# A nanobody against Alicyclobacillus RimI

This site on RimI, a ribosomal protein S18 acetylase from Alicyclobacillus, posed a problem of mixed chemistry. Acidic and basic side chains lay among aromatic and aliphatic ones, mostly on β-strands, so a binder had to cover nonpolar surface without stranding charges. All structures and effects described here came from prediction and may not reflect real binding.

Target sequence: MTLTFRLATPSEAELIHAITQDAWEEYRHVAGSSSAFDETPEQIEKALTNGTFMAVLGLLDGETPVLSVRFTLTDHLYFSRLGVRSAHQGRGYARMALAWMEDFAQKRGVREIHCTVRASVPRNVYLYESMGYRKIDEQTVVKSPDVQLIVWTMAKSI

Starting nanobody: QVQLQESGGGLVQAGGSLRLSCAASGRTFSIHRTGWFRQAPGKEREFVAAVYPSSGKTYNADSVKGRFTISRDNAKNTVSLQMNSLKPEDTAVYYCAAIELDGYDDDITYYWGQGTQVTVSS

The two are predicted to dock like this:
Amino acid sequence: MTLTFRLATPSEAELIHAITQDAWEEYRHVAGSSSAFDETPEQIEKALTNGTFMAVLGLLDGETPVLSVRFTLTDHLYFSRLGVRSAHQGRGYARMALAWMEDFAQKRGVREIHCTVRASVPRNVYLYESMGYRKIDEQTVVKSPDVQLIVWTMAKSI
Amino acid sequence: QVQLQESGGGLVQAGGSLRLSCAASGRTFSIHRTGWFRQAPGKEREFVAAVYPSSGKTYNADSVKGRFTISRDNAKNTVSLQMNSLKPEDTAVYYCAAIELDGYDDDITYYWGQGTQVTVSS
Repeated sequence: MTLTFRLATPSEAELIHAITQDAWEEYRHVAGSSSAFDETPEQIEKALTNGTFMAVLGLLDGETPVLSVRFTLTDHLYFSRLGVRSAHQGRGYARMALAWMEDFAQKRGVREIHCTVRASVPRNVYLYESMGYRKIDEQTVVKSPDVQLIVWTMAKSI
Repeated sequence: QVQLQESGGGLVQAGGSLRLSCAASGRTFSIHRTGWFRQAPGKEREFVAAVYPSSGKTYNADSVKGRFTISRDNAKNTVSLQMNSLKPEDTAVYYCAAIELDGYDDDITYYWGQGTQVTVSS
């Protein structure tokens, strides 16, 4: 089985939404939850159509979509919502997607790649650190009077 | 919603200086990376400078490096762009842009101001 990556089209918004909802299910009942659960396929389609962000799909054998990630490309590549379908997690697919995006950015003369991560999710912190990302910023995000999250911005020079 | 309002644009002679300001209002507690973009007539919008709010880390386009300085006043939720040694090629509409940080993974969308005109005469 071969995992390949390509840019998504606006018509694939429902697919991106489904992958995101599946990958995020573990956060549904965690304190602070995620705004991903408020997102609709129509919002994704509109964003892809008007260029608010781009998205990547990861496909097994060129057919089965198992991964998606959103990104913008300005002075740097900024990615978010890197998700792998739950049935396909633990196979190194997120690492392969990161490598693909780094190559994509380098070919366009972009010298940095950035993301955010909750400090309370060590799995994601370890992934990014193992790929050479370093913490460059930290903010406290107040989700409600009783819920605060520490969010790191992580960056890699490429 | 986050709303951004630019000010400080105008007409200035080459070699002169201007200071642009961007004030944020609304749900400002989650404002993250904030910066400036510009668009000259007949050209695509291009990045100018940006700053991260907690670390103060800044980024500048090569074309403005050493001439433009971005800074942030967290107490006032404002971001400023000090533009020195202005050149005619800096003539453009300057837009403030910010990412709203929502904690995990949905801060990729920029919010844009309406823009302020900067004109540098030779």

Numbering runs sequentially along each chain rather than following an antibody scheme. Every replacement was in the binder, and each trial built on the best design so far.

## Polar contacts across the three loops

Trial 1, R33→T/D102→W/D105→F, replaced salt bridges to target D75 and K143 and contacts with target W24 and R81, respectively. The substitutions sharply reduced predicted affinity. No reliable complex emerged, perhaps because two charge pairs vanished while CDR3 gained bulk.

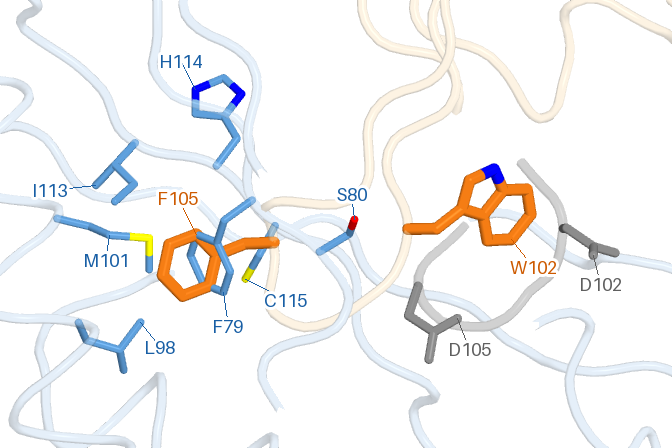
D102→W/D105→F overlaid on the earlier pose near target F79, S80 and H114, with old side chains gray, new ones orange and target residues blue. Throughout, dashed lines are the polar contacts of just the one model drawn; the text follows the consensus of the predictions, so the two can differ.

Trial 2 was H32→W/S55→R/Y59→H. H32 had hydrogen-bonded to target Q139 and T153, S55 to I136 and D137, and Y59 to E112. The variant's affinity was estimated to be far below that of the starting design. Its placement was uncertain, and the larger tryptophan and arginine may have crowded the strands.

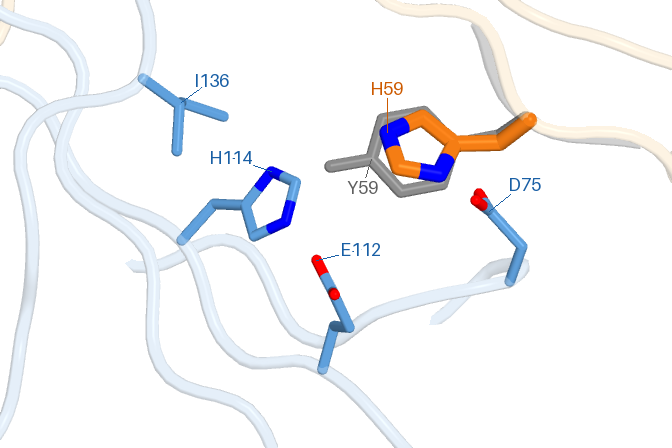
Y59→H overlaid on the earlier pose beside target E112 and H114.

Trial 3, Y59→H/D106→E, changed the tyrosine lying on target E112 and H114 and an aspartate paired with target R81. The predicted outcome was a large loss of affinity. No dependable pose remained although the acid was kept, suggesting that side-chain reach mattered at one or both positions.

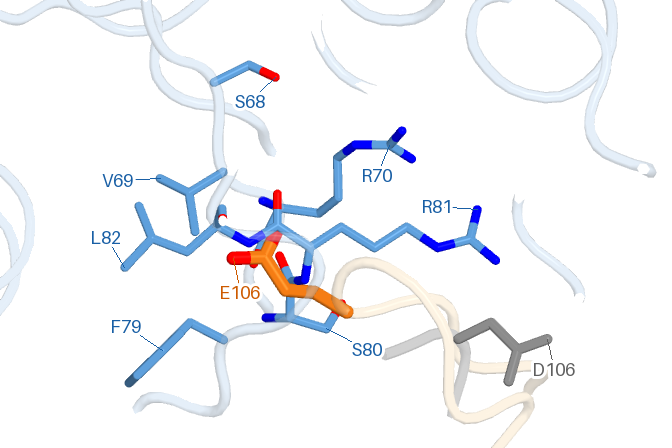
D106→E overlaid on the earlier pose near target R70, S80 and R81.

In trial 4, Y52→F/D102→T, the tyrosine had hydrogen-bonded to target H114 and rested on H114, I136, D137 and T153, while D102 had paired with target K143. The model marked this as probably a much worse binder. It found no clear pose, plausibly for want of the hydroxyl or the charge.

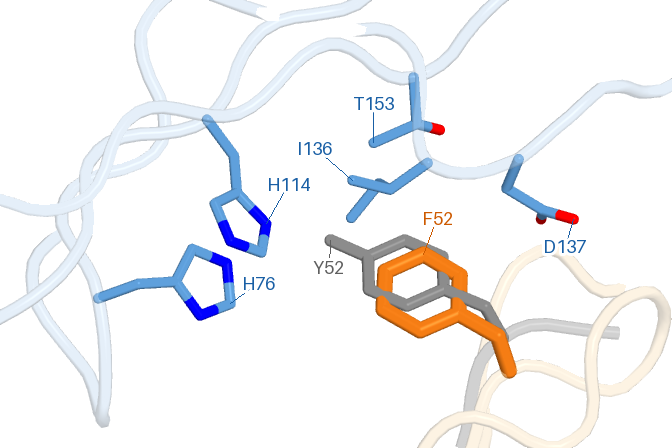
Y52→F beside target H114, I136, D137 and T153.

Trial 5, R33→L/L101→R, altered the partner of target D75 and a leucine against target Q139, V141 and V151. The replacements greatly reduced predicted affinity. The complex was poorly defined; removing a paired charge and putting another among valines could both have been costly.

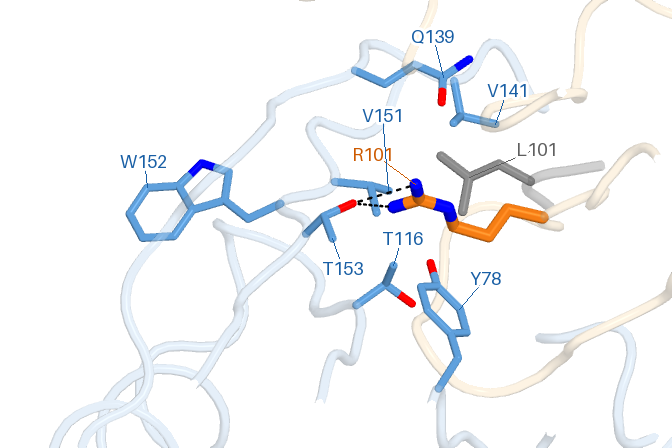
L101→R among target Q139, V141 and V151.

## The strand around target D137 and the neighboring sheet

Trial 6 was S30→G/S54→N/I99→M. S30 had grazed target V141, S54 had hydrogen-bonded along target D137 and E138, and I99 had leaned on target Y78. Affinity was estimated to be higher than that of the starting design, and all three replacements were carried forward. G30 brushed target Q139, while N54 and M99 kept their predecessors' contacts, leaving the gain unexplained. Several CDR3 residues had different partners in this model.

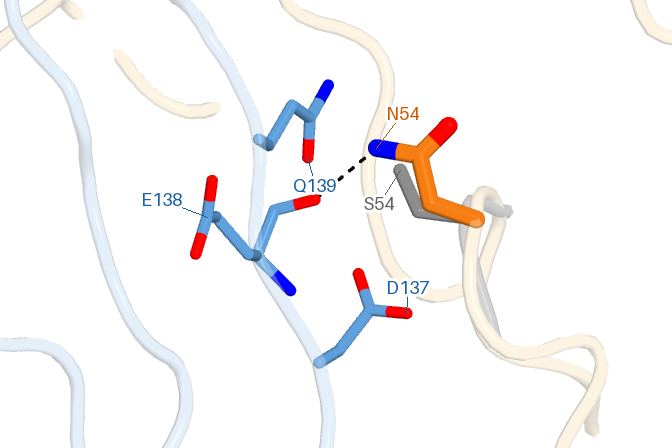
S54→N alongside target D137, E138 and Q139.

Trial 7, Y52→P/D105→Y, replaced the ring on target H114 and an aspartate whose backbone now bonded to target T116. The prediction was a large loss of affinity. No trustworthy pose was found. Proline could supply neither the ring nor its hydroxyl, and may have distorted CDR2.

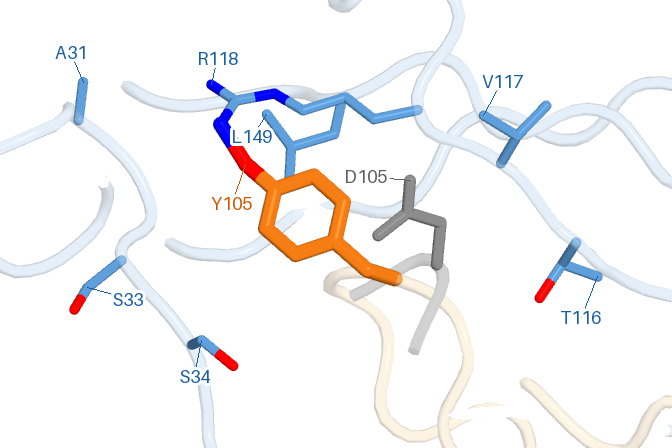
D105→Y near target S34, T116 and R118.

In trial 8, P53→T/Y104→L, the proline had lightly contacted target D137 and Q139. Y104 had bonded to the backbone of target G32 and S34 and lain against R118. The variant was predicted to be a much worse binder. Its position was unresolved, possibly because leucine could not make those hydrogen bonds.

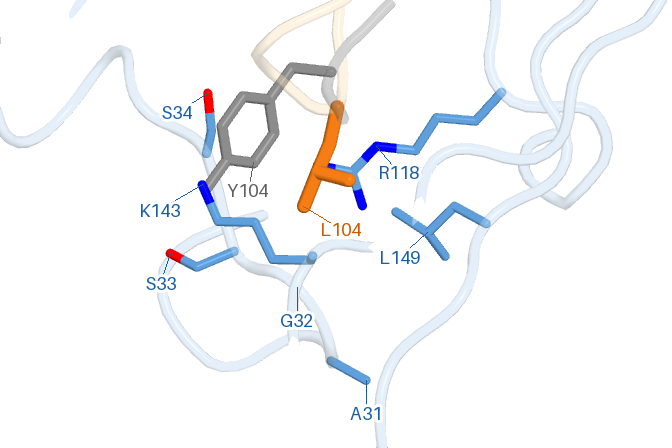
Y104→L near target G32, S34 and R118.

Trial 9, Y59→K/Y110→T, removed one ring from target E112 and H114 and another from target T72. The substitutions strongly reduced predicted affinity. K59 formed salt bridges with target D75 and E112, but T110 had no lasting partner, and binder Y52 lost hold of target H114 and I136. The new charge pairs apparently could not offset the lost aromatic contacts.

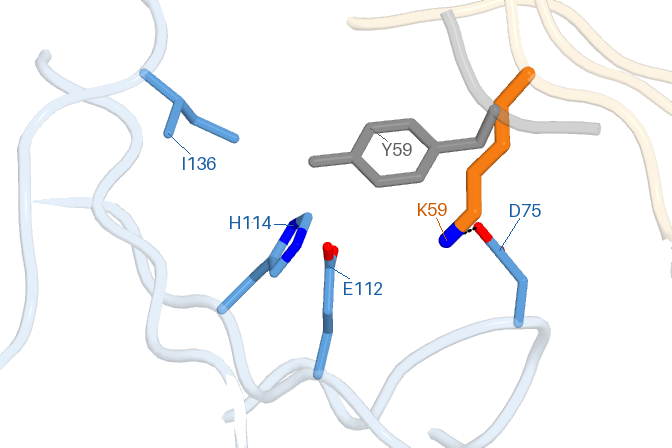
Y59→K beside target D75, E112 and H114.

Trial 10, Y52→T/Y104→L, changed the tyrosines bonded to target H114 and to the backbone of target G32 and S34. Affinity was estimated to be far lower than that of the best design so far. No convincing complex formed, perhaps because neither shorter side chain could span its gap.

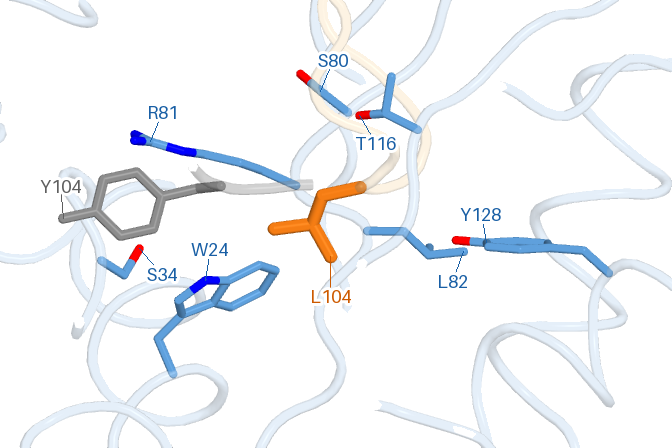
Y104→L overlaid on the earlier pose near target W24, S34 and R81.

In trial 11, H32→I/K57→R, the histidine had hydrogen-bonded to target Y78, Q139 and T153, and the lysine had sat near the like charge of target R134. The predicted outcome was a large gain of affinity, and both replacements were kept. I32 made only light contacts, including target Q139 and T153, while R57 settled on target I136. Binder F29 gained a backbone bond to target Q139, although the S55 side-chain bond to target D137 and the Y59 bond to target E112 disappeared. Better packing and less repulsion may have outweighed the lost hydrogen bonds.

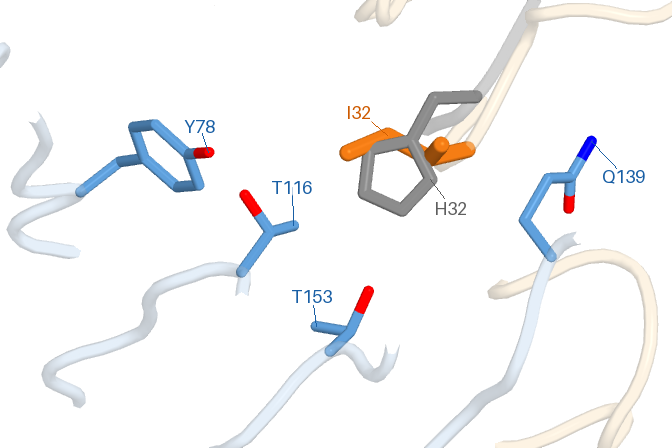
H32→I among target Y78, T116, Q139 and T153.

Trial 12, Y52→F/G103→W, altered the hydrogen-bond partner of target H114 and a glycine skimming target V141 and K143. The model rated this as probably a much worse binder. F52 kept the ring's packing but lacked the hydrogen bond, and W103 lay on target V142 and K143. The missing hydroxyl or a less flexible CDR3 could have been responsible.

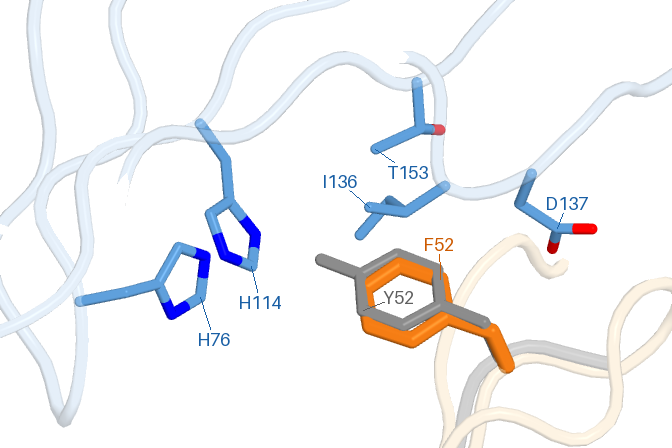
Y52→F against target H114, I136, D137 and T153.

## Target Y78 and the surface beneath CDR3

Trial 13, P53→S/I108→A, replaced a proline loosely touching target D137 and Q139 and an isoleucine resting on target Y78. The substitutions enhanced predicted affinity and were carried forward. S53 made a backbone hydrogen bond to target D137, and A108 made one to target Y78 while still packing there. Binder D105 gained bonds to target S35, though D106 lost its salt bridge to target R81. The smaller residues may have let the main chain approach the strands.

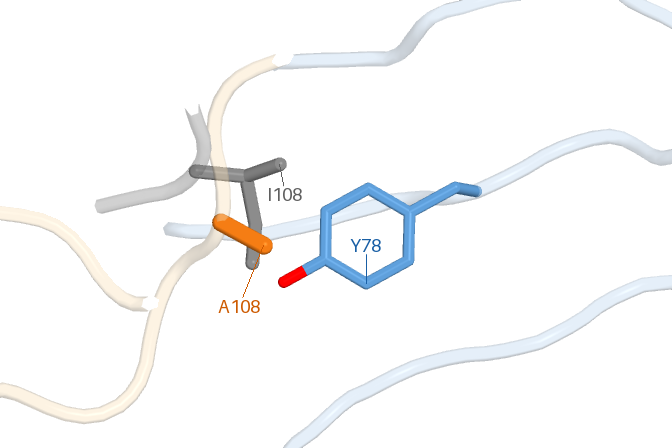
I108→A beside target Y78.

In trial 14, S55→D/G103→S, the serine had bonded to target I136 and D137, and the glycine had just reached target K143. Affinity was estimated to be far below that of the best design so far. The pose was indeterminate. Repulsion from target D137 or strain at the former glycine could explain this.

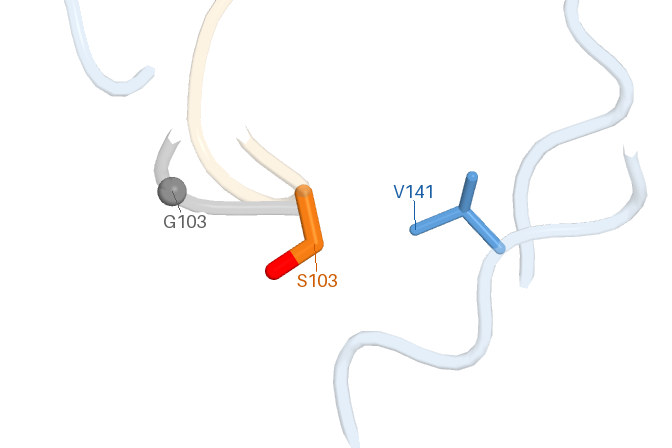
G103→S overlaid on the earlier pose near target V141.

Trial 15, D107→N/A108→V/Y110→Q, changed a salt bridge to target R81, the close contact with target Y78 and a tyrosine bonded to target T74. A loss of affinity was predicted. N107 only brushed target S80 and R81, V108 packed without the backbone bond, and Q110 found no stable partner. Binder D105 also left target S35, so several losses probably added up.

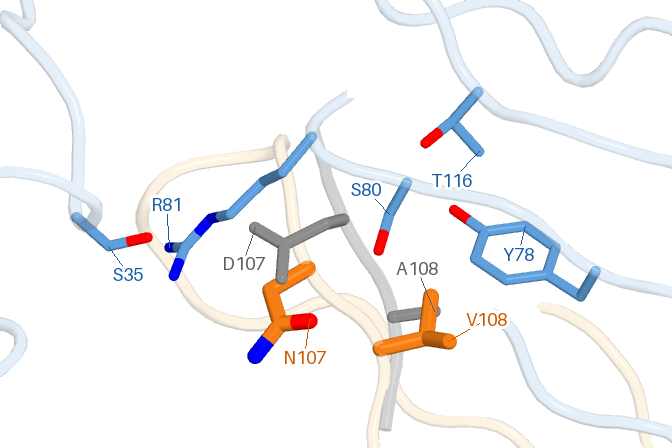
D107→N/A108→V near target Y78, S80 and R81.

In trial 16, M99→L/D106→I/Y110→T, M99 had touched target Y78, D106 target T116, R118 and V151, and Y110 target T74. By the prediction, this was probably a worse binder. L99 and I106 preserved those contacts, with I106 adding target V117, but T110 made none consistently. The missing tyrosine was a plausible cause, as was losing an acid near target R118.

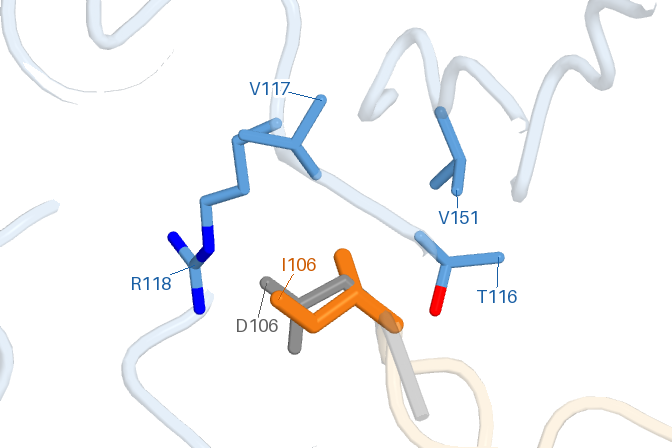
D106→I against target T116, V117, R118 and V151.

## CDR2 between target H114 and D137

Trial 17, Y52→N/S53→H, replaced the ring spanning target H114 and I136 and the serine bonded to target D137. The substitutions greatly reduced predicted affinity. N52 merely grazed target D137, H53 had no steady partner, and binder S55 and R57 lost their contacts with target I136. This suggested that the changed pair had supported the rest of CDR2.

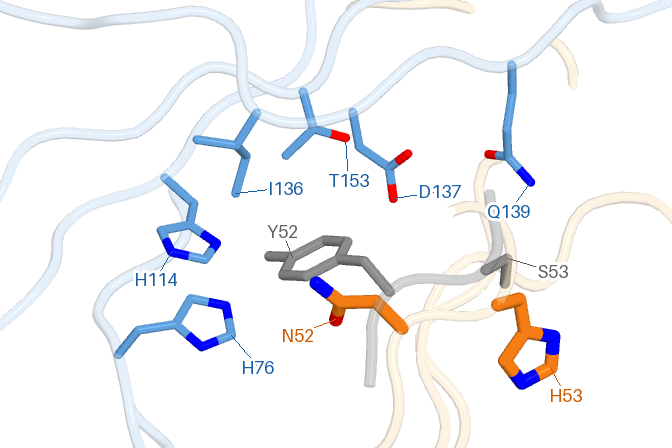
Y52→N/S53→H near target H114, I136 and D137.

Trial 18, Y52→F/S55→D, changed the residues hydrogen-bonded to target H114 and to target I136 and D137. Affinity was estimated to be far lower than that of the best design so far. No secure pose resulted, consistent with a lost hydroxyl and two acids brought together.

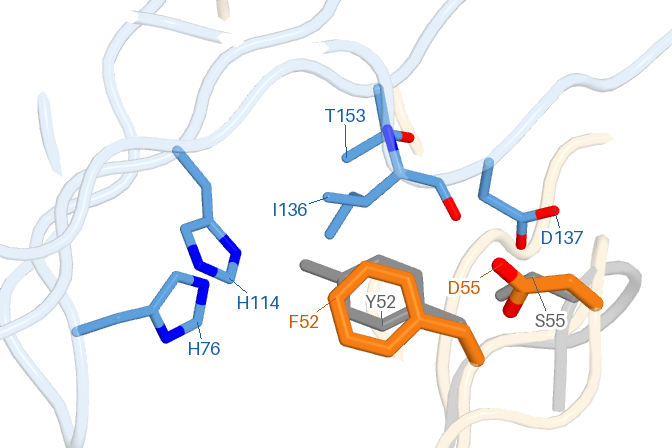
Y52→F/S55→D near target H114, I136 and D137.

## The assembled interface

The best design overall came from trial 13 and carried S30→G/H32→I/P53→S/S54→N/K57→R/I99→M/I108→A. Its interface was modelled with confidence, and its predicted affinity was far above that of the starting design.

Final nanobody: QVQLQESGGGLVQAGGSLRLSCAASGRTFGIIRTGWFRQAPGKEREFVAAVYSNSGRTYNADSVKGRFTISRDNAKNTVSLQMNSLKPEDTAVYYCAAMELDGYDDDATYYWGQGTQVTVSS

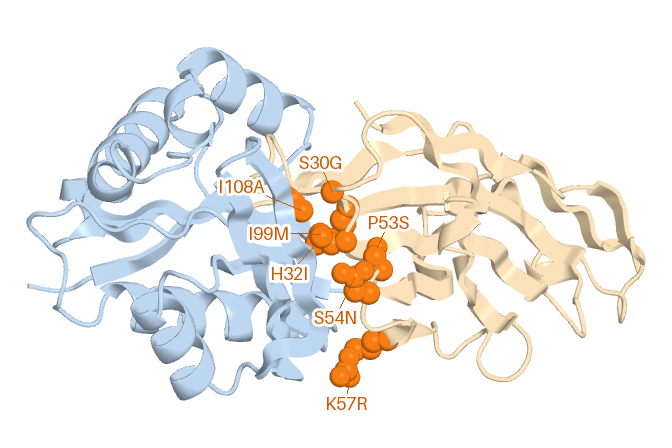
The whole final complex, with the target pale blue, the binder pale orange and side chains that differ from the start as orange spheres.

Every trial combined replacements, so the preferences at single positions remained inferences. The predictions favored a CDR2 fitted along target I136 to E138. Binder Y52 supplied a ring and a hydroxyl for target H114, small polar residues at 53 to 55 bonded along the strand, and R57 covered target I136. They also favored nonpolar side chains at binder 32 and 101 by target Q139, methionine at 99 and alanine at 108 against target Y78, and tyrosines at 59, 104 and 110.

The favored charges were complementary: binder R33 with target D75, D62 with R111, D105 with R118 and K143, and D107 with R81. The predictions argued against replacing Y52, even with phenylalanine, placing a charge at 55, enlarging G103, or trading the contact tyrosines for smaller residues.